# Designing a minibinder for a YqaJ domain protein

The target is a YqaJ viral recombinase domain-containing protein from Ruminococcus callidus.

Target sequence: MIAEYLGWDVVPGSGARDFHPGDIRSDCHLGECKTHTKTVNDIKFYSRVWNKIQHEAESEMRCPILFADNGTQKIENTWCMLPKRCVNILTLECVHNPDIKCNKSGIVIKHKYMKDTLHYSYAIIVSDFPDVSYPVMIVSLPTFKGILDGDL

Starting binder: MTDEEKMEKVAKKLAKRLVKRARKAGRKVNVTMYLVVGDKVFLAKATVDEEGNAEVKSVKKLDDEEKVEFLKLKGSGKVPIFYVPESVLN

In silico complex, binder last:
């Protein structure tokens, strides 16, 4: 679903070797997908998951990206987190002072807040994500696609 | 070994990764890529053929003005941007 929407490759499950981590990848990105089969009210970006995909992506000279959905398996309910430095934000409407908090485990955000806040071309910037020295950015999956396609 | 020479080796490896572009075109293609290493950005130009053979044509470290223009561009999705560990330049 996500890989097909982006035109990326699926990393085979039988390739669970240290040298080919992540769920999906392109030439320039390595993605981990945290999706659900049942509807949930919260979107979660865990620090442990991020640090794993960040390390794996660095070893392949790829940008790390973490996808999370609310369990509906719908593109419009899928959200992305990636390093701010990996995107040009000049065409994005950045939400400053978002109503979210980071703790040592990462970020947990209500899905309704995400829907109400992260319209197309909107981004949340998080400067205090745990265990990283750089800001990360959260966008909707359609916004990320727009960035990739050069529409934004 | 200069930074550009180190990045030439990286660029060759990354150009081989772009072999799908040559296969879709049915011929050898020119590829352009950005290589980001910490606060440094390099512009690399190479060729890759349908067999995955790559040749690096040039590697240029961007100056501050060129880096500002790079950051203003969205990377368009048409020009790949690769993030290279700083240790490559040690």
């Amino acid at each position: 679903m996500i890989a097909e929407y982006l035109g990326w490759d699926v990393v085979p499950g039988s390739g669970a070797r240290d040298f080919h981590p992540g769920d999906i990848r392109s030439d320039c990105h390595l993605g981990e997908c945290k999706t659900h089969t049942k509807t949930v009210n919260d979107i979660k970006f865990y620090s442990r998951v991020w640090n794993k995909i960040q390390h794996e992506a660095e070893s392949e000279m790829r940008c790390p990206i973490l996808f999370a959905d609310n369990g509906t398996q719908k593109i419009e309910n899928t959200w992305c987190m990636l390093p701010k430095r990996c995107v040009n934000i000049l065409t994005l409407e950045c939400v400053h002072n978002p109503d979210i908090k980071c703790n040592k485990s990462g970020i947990v955000i209500k899905h309704k807040y995400m829907k109400d806040t992260l319209h197309y071309s909107y981004a949340i910037i998080v400067s205090d994500f745990p265990d990283v020295s750089y800001p990360v950015m959260i966008v909707s999956l359609p916004t990320f696609k727009g960035i990739l396609d050069g529409d934004l | 070994m200069t930074d550009e020479e180190k990045m030439e080796k990286v660029a060759k490896k990354l150009a081989k990764r772009l072999v799908k572009r040559a296969r879709k075109a049915g011929r050898k293609v020119n590829v352009t890529m950005y290589l980001v290493v910490g606060d440094k950005v390099f512009l690399a130009k190479a060729t890759v053929d349908e067999e995955g053979n790559a040749e690096v044509k040039s590697v240029k470290k961007l100056d501050d003005e060129e880096k500002v223009e790079f950051l203003k561009l969205k990377g368009s999705g048409k020009v790949p941007i690769f993030y290279v560990p700083e240790s490559v330049l040690n």

Every structure and outcome here comes from computer modelling, with no laboratory measurement behind it.

## 1. L18Y, K72Y, Y83F

What happens when the starting binder, our first parent sequence, takes L18Y, K72Y and Y83F?

Prediction: It is less likely to bind, by the model, and the parent stays. Binder Y83 packs against target C63 and C86 and hydrogen-bonds to the R85 backbone. Phenylalanine lacks its hydroxyl, while tyrosine may crowd L18's spot beside target D27. With no reliable pose, both explanations are tentative.

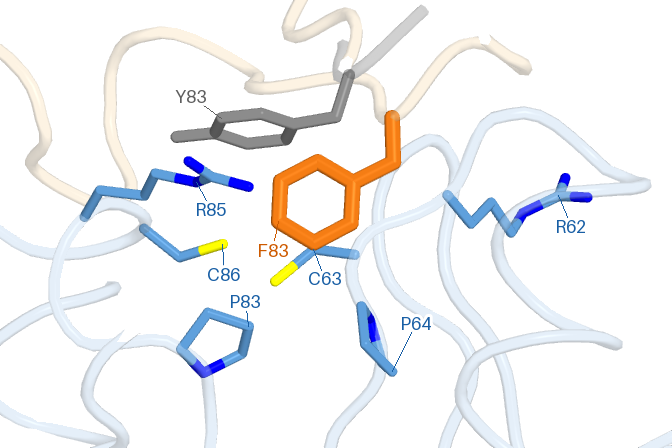
Y83F near target C63, R85 and C86, with the old side chain gray, the new one orange and target residues blue. Each close-up shows one of several predicted models, with close polar atoms joined by dashes; the description keeps to bonds found in a majority of the models.

## 2. E50M, L71E, K74L

How does the binder fare with E50M, L71E and K74L?

Prediction: Modelled affinity is higher, and this becomes the parent sequence. Loop residue 74 gives up target T91 and L152, packing instead on V87 and N88 and forming a backbone hydrogen bond with N88. Leucine plausibly suits the nonpolar V87, though its effect is not isolated. Position 71 loses its own bond to N88, and 50 stays off the interface.

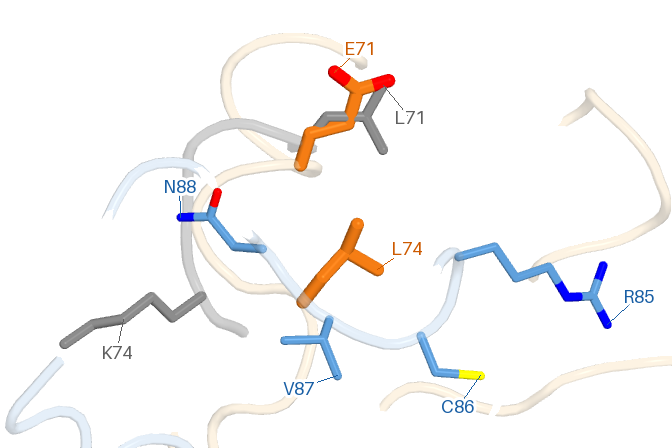
K74L and L71E near target V87 and N88, with the old binder overlaid on the new pose.

## 3. L74N, I81T, Y83F

What do L74N, I81T and Y83F do?

Prediction: Expected affinity is about the same, so the parent is kept. Binder N74 retains target V87 and the N88 backbone bond, adding a hydrogen bond to the R85 backbone. F83 packs on target R85 and C86 but leaves M61 and C63, and binder G75 loses its bond to C86. Gains and losses may cancel.

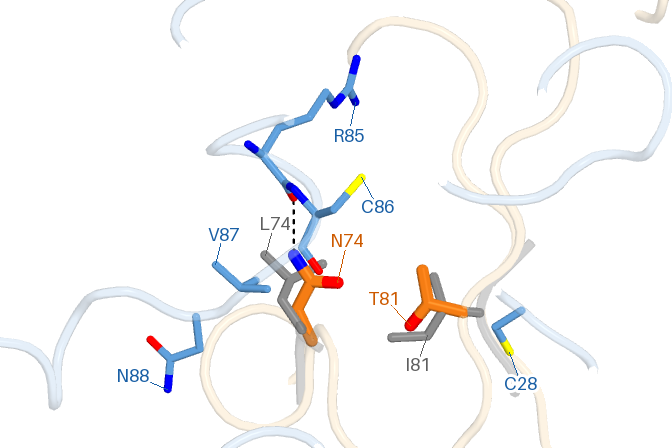
L74N and I81T with target C28, R85, V87 and N88.

## 4. R17M, E71K, S76E, Y83L

What follows from R17M, E71K, S76E and Y83L?

Prediction: The set is expected to be very harmful, and no dependable pose emerges. In the parent, R17 on helix 1 hydrogen-bonds to the backbones of target D27 and E60, which methionine's side chain cannot do. The aromatic ring at 83 also goes, so blame cannot be assigned.

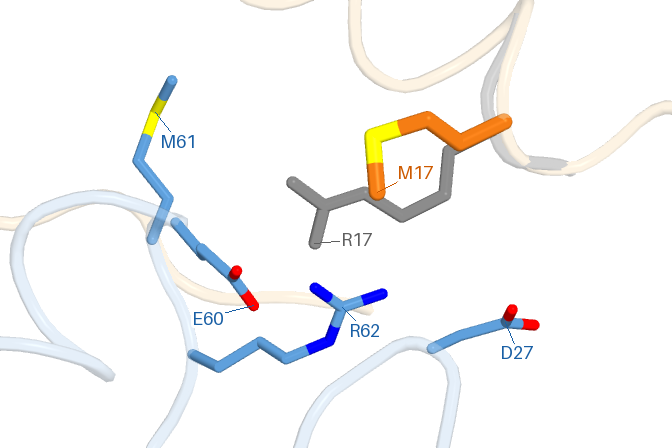
R17M near target D27, E60 and R62, overlaid on the parent's pose.

## 5. R17D, F82I, Y83L, V84D

How does the model treat R17D, F82I, Y83L and V84D?

Prediction: Binding becomes far less likely, and the model cannot place the binder with confidence. Strand 4 loses the rings that rest on target C28, C63 and C86. Aspartate probably suits neither position 17, beside the target's acidic D27 and E60, nor position 84, against its nonpolar M61.

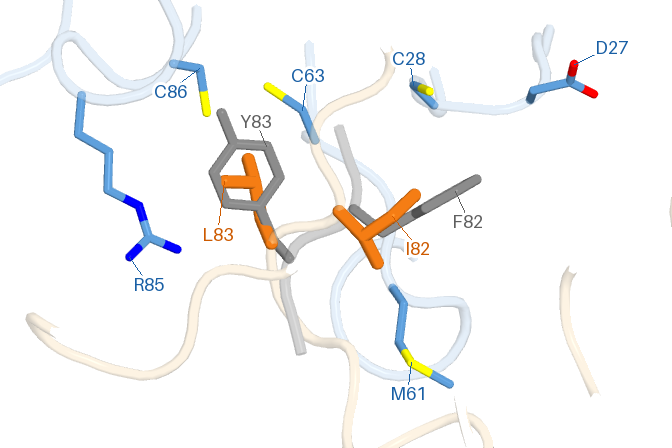
Y83L and F82I near target C28, C63 and C86, overlaid on the parent's pose.

## 6. L74S, I81F

Do L74S and I81F change the picture?

Prediction: Computed affinity falls sharply. Binder S74 loses leucine's packing and backbone bond, only brushing target N88 and I147. F81, like isoleucine, hardly reaches target C28, and binder P85 slips from M61 to E58. Since asparagine is tolerated at 74 in candidate 3, lost contact seems a better explanation than polarity.

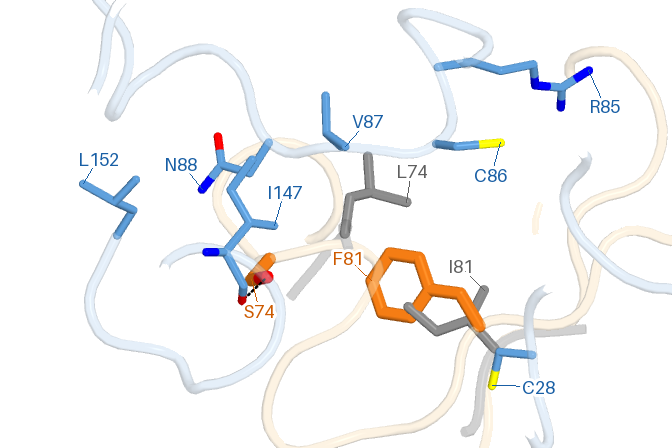
L74S and I81F with target C28, V87, N88 and I147.

## 7. R21W, I81L

What about R21W with I81L?

Prediction: The pair is modelled as strongly harmful, leaving no trustworthy pose. Binder R21 and I81 only graze target D27 and C28, respectively, so contacts explain little. Removing a positive charge near D27 may matter.

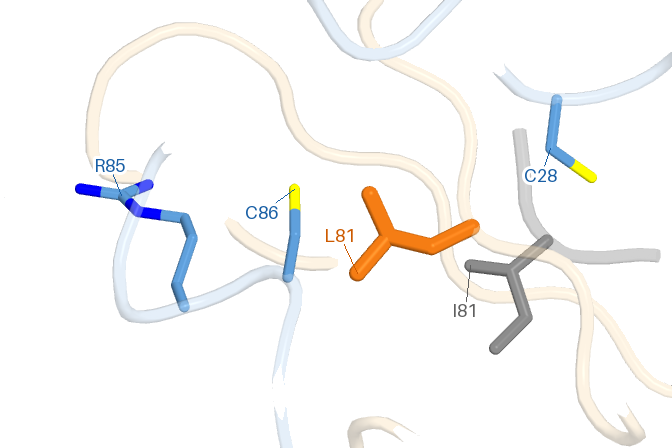
I81L with target C28, R85 and C86.

## 8. V41L, K72F, G75S, G77P

Where do V41L, K72F, G75S and G77P lead?

Prediction: Affinity is expected to be much lower. Binder F72 adds packing on target L90, S75 on N88, and P77 on I147, L148 and G150. Yet three backbone bonds vanish, from binder 74, 75 and 77 to target N88, C86 and L148. The glycines may permit a loop shape that these bonds need.

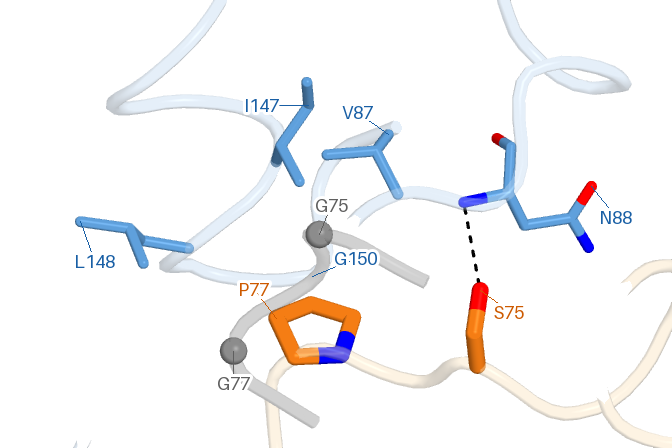
G75S and G77P near target N88, I147 and L148, with the old binder overlaid on the new pose.

## 9. R21N, L74I, F82N

What is the effect of R21N, L74I and F82N?

Prediction: By the model, this candidate is much less likely to bind, and its placement is uncertain. Asparagine removes both the charge near target D27 and the ring against C28, while isoleucine branches closer to the loop's backbone. Any of these could contribute.

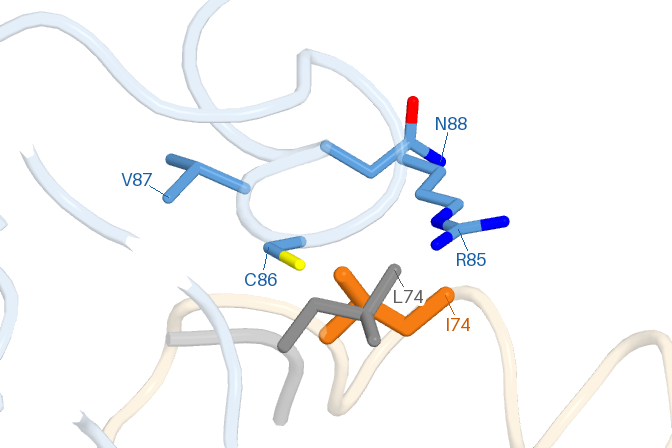
L74I near target C86, V87 and N88.

## 10. L14F, E71R

How do L14F and E71R perform together?

Prediction: Modelled affinity drops steeply, with no credible pose. Binder L14 packs on target M61, where a rigid ring may not fit. E71 scarcely meets target N88, but its charge reversal cannot be ruled out as a cause.

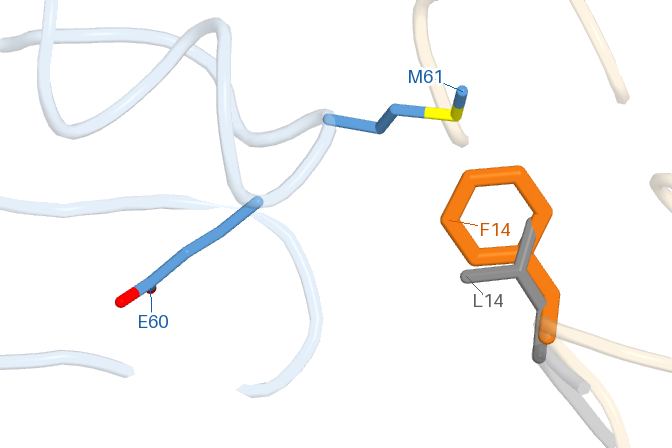
L14F beside target E60 and M61.

## 11. R21Y, E71M, L74M, G75R

What comes of R21Y, E71M, L74M and G75R?

Prediction: The combination is predicted to be severely harmful and gives no settled pose. Arginine at 75 may disrupt the loop where glycine bonds to the target C86 backbone. The positive charge near target D27 also disappears again.

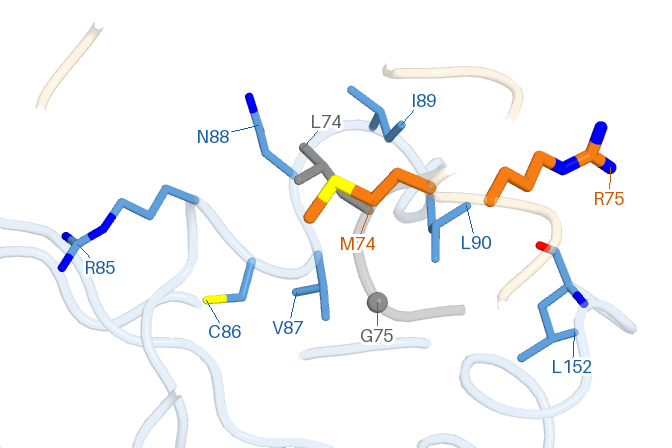
L74M and G75R near target C86, V87 and N88.

## 12. L18A, E71R

And if L18A accompanies E71R?

Prediction: Computed affinity is far lower. Binder A18 no longer reaches target D27, and its neighbor R17 stops packing on target R62, suggesting that leucine helps seat helix 1. R71 remains marginal at target N88, although its share of the loss is unknown.

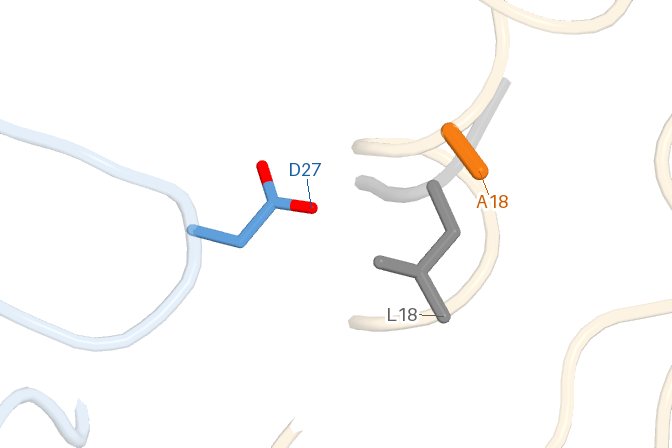
L18A beside target D27.

## 13. K72F, L74I, Y83H, V84T

How does the binder respond to K72F, L74I, Y83H and V84T?

Prediction: The model finds binding much less likely. All four new residues touch the target: F72 at L90, I74 at C86 and V87, H83 at C63, R85 and C86, and T84 at M61. However, binder 75, 77 and 83 lose their backbone bonds, which packing apparently cannot replace.

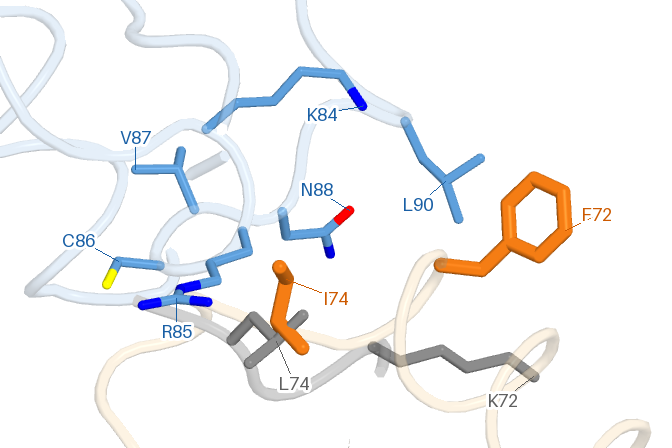
L74I and K72F near target C86, V87, N88 and L90.

## 14. L74Q, P80N, Y83L

What do L74Q, P80N and Y83L bring?

Prediction: Expected affinity is lower, and the parent stands. The pose shifts, moving binder 74 from target V87 and N88 to I89 and L152. Binder N80 packs on target C28, and L83 on C63, R85 and C86. The likely cost is the loss of backbone bonds at binder 72, 74, 75, 77 and 83.

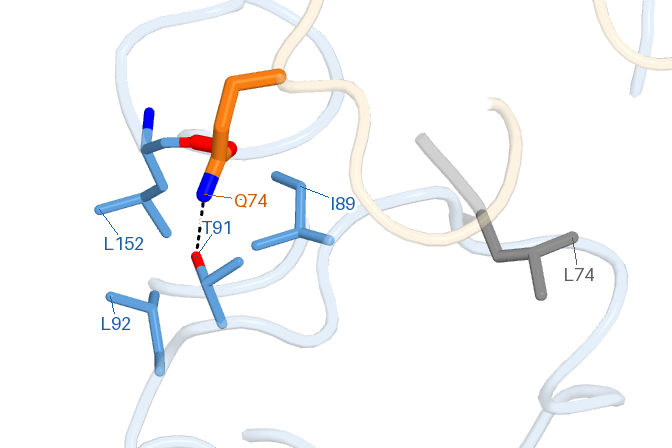
L74Q near target I89 and L152, with the old binder overlaid on the new pose.

## 15. L43E, V79T

What happens with L43E and V79T?

Prediction: The pair is modelled as helpful and is carried into the parent sequence. Both mutations make the binder more polar, one in strand 2 and one in a loop. Neither position steadily touches the target before or after, so contacts do not explain the gain.

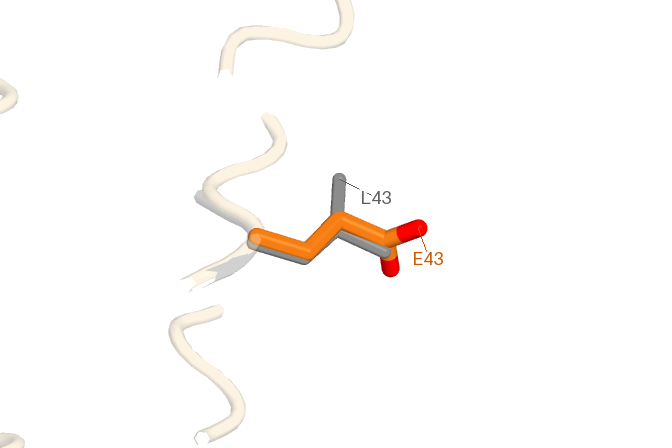
L43E, with no target residue close enough to draw.

## 16. E43Q, E71K, G77S, Y83W

How do E43Q, E71K, G77S and Y83W turn out?

Prediction: Computed affinity rises, making this the parent sequence. Binder S77 keeps its backbone bond to target L148 and adds packing and a second hydrogen bond there. The larger W83 retains target M61, C63 and C86 while also covering R85. Positions 43 and 71 make little or no contact. Adding contacts while preserving backbone bonds plausibly helps, though no mutation is tested alone.

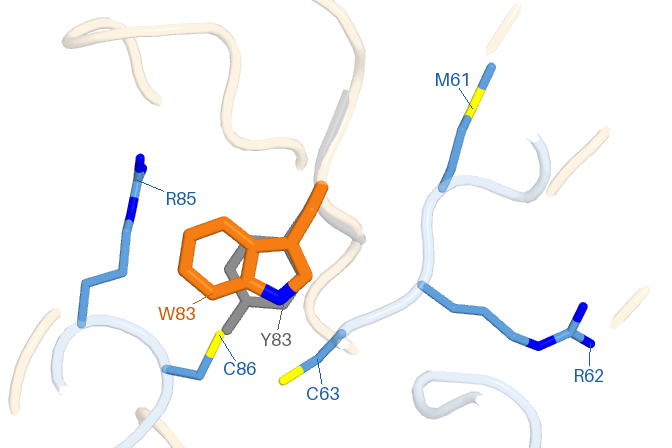
Y83W with target M61, C63, R85 and C86.

## 17. K71I, L73Q, S77P

What is the result of K71I, L73Q and S77P?

Prediction: Binding is far less likely, by the model. Binder P77 packs on target L148 and D149, but proline has no backbone NH or hydroxyl to donate, and both hydrogen bonds go. So do the backbone bonds at binder 74 and 75, and binder R21's salt bridge to target D27. Positions 71 and 73 stay peripheral.

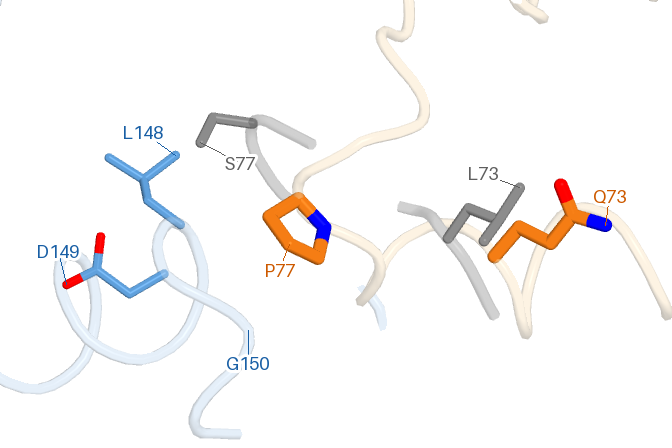
S77P and L73Q with target L148, D149 and G150.

## 18. F70E, K78S, V84L

Where do F70E, K78S and V84L leave the design?

Prediction: Modelled affinity is much lower. Binder E70 grazes target L90, S78 brushes I147 through G150, and L84 still meets M61. The pose shifts, creating some contacts but breaking the R21 salt bridge and binder K72's bond to target N88. F70 has no steady target contact, so it may instead support the binder's fold.

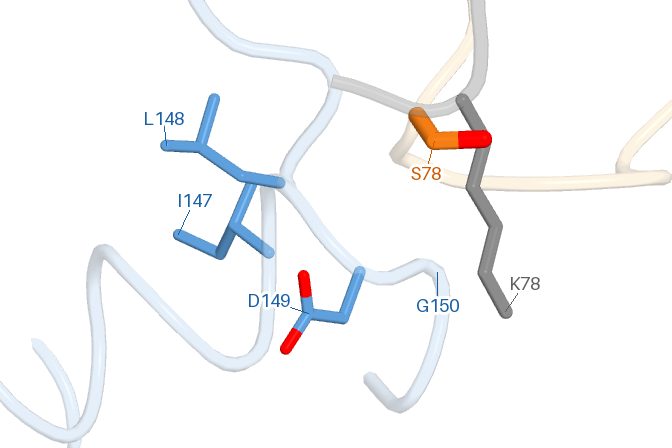
K78S near target I147 through G150, with the old binder overlaid on the new pose.

## What this target favors

Candidate 16 is the best design, with a confidently modelled interface and much higher predicted affinity than the start. It carries L43Q, E50M, L71K, K74L, G77S, V79T and Y83W.

Final binder: MTDEEKMEKVAKKLAKRLVKRARKAGRKVNVTMYLVVGDKVFQAKATVDMEGNAEVKSVKKLDDEEKVEFKKLLGSSKTPIFWVPESVLN

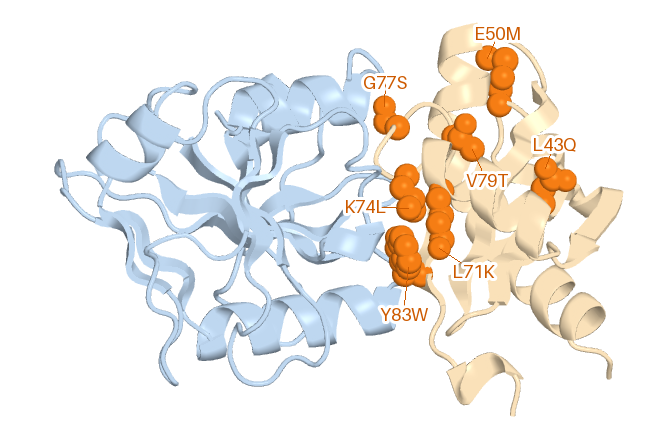
The final complex, with the target pale blue, the binder pale orange and side chains changed from the start as orange spheres.

The predictions favor nonpolar side chains around target M61, supplied by binder V10, L14, V84 and P85. They also favor aromatic rings on strand 4, with F82 against target C28 and W83 across C63, R85 and C86. On helix 1, binder R17, K20 and R21 bring positive charge and hydrogen-bond donors toward target D9, D27 and E60, while L18 packs on D27.

Binder 72, 74, 75 and 77 hydrogen-bond through their backbones to target N88, C86 and L148. The favored loop has leucine at 74 (asparagine appears tolerable), glycine at 75 and serine at 77.

Because mutations come in groups, the cautions are inferences. The predictions argue against replacing R17, R21 or G75, resizing L14 or L18, putting proline at 77 or leucine at 83, and trading backbone hydrogen bonds for extra packing.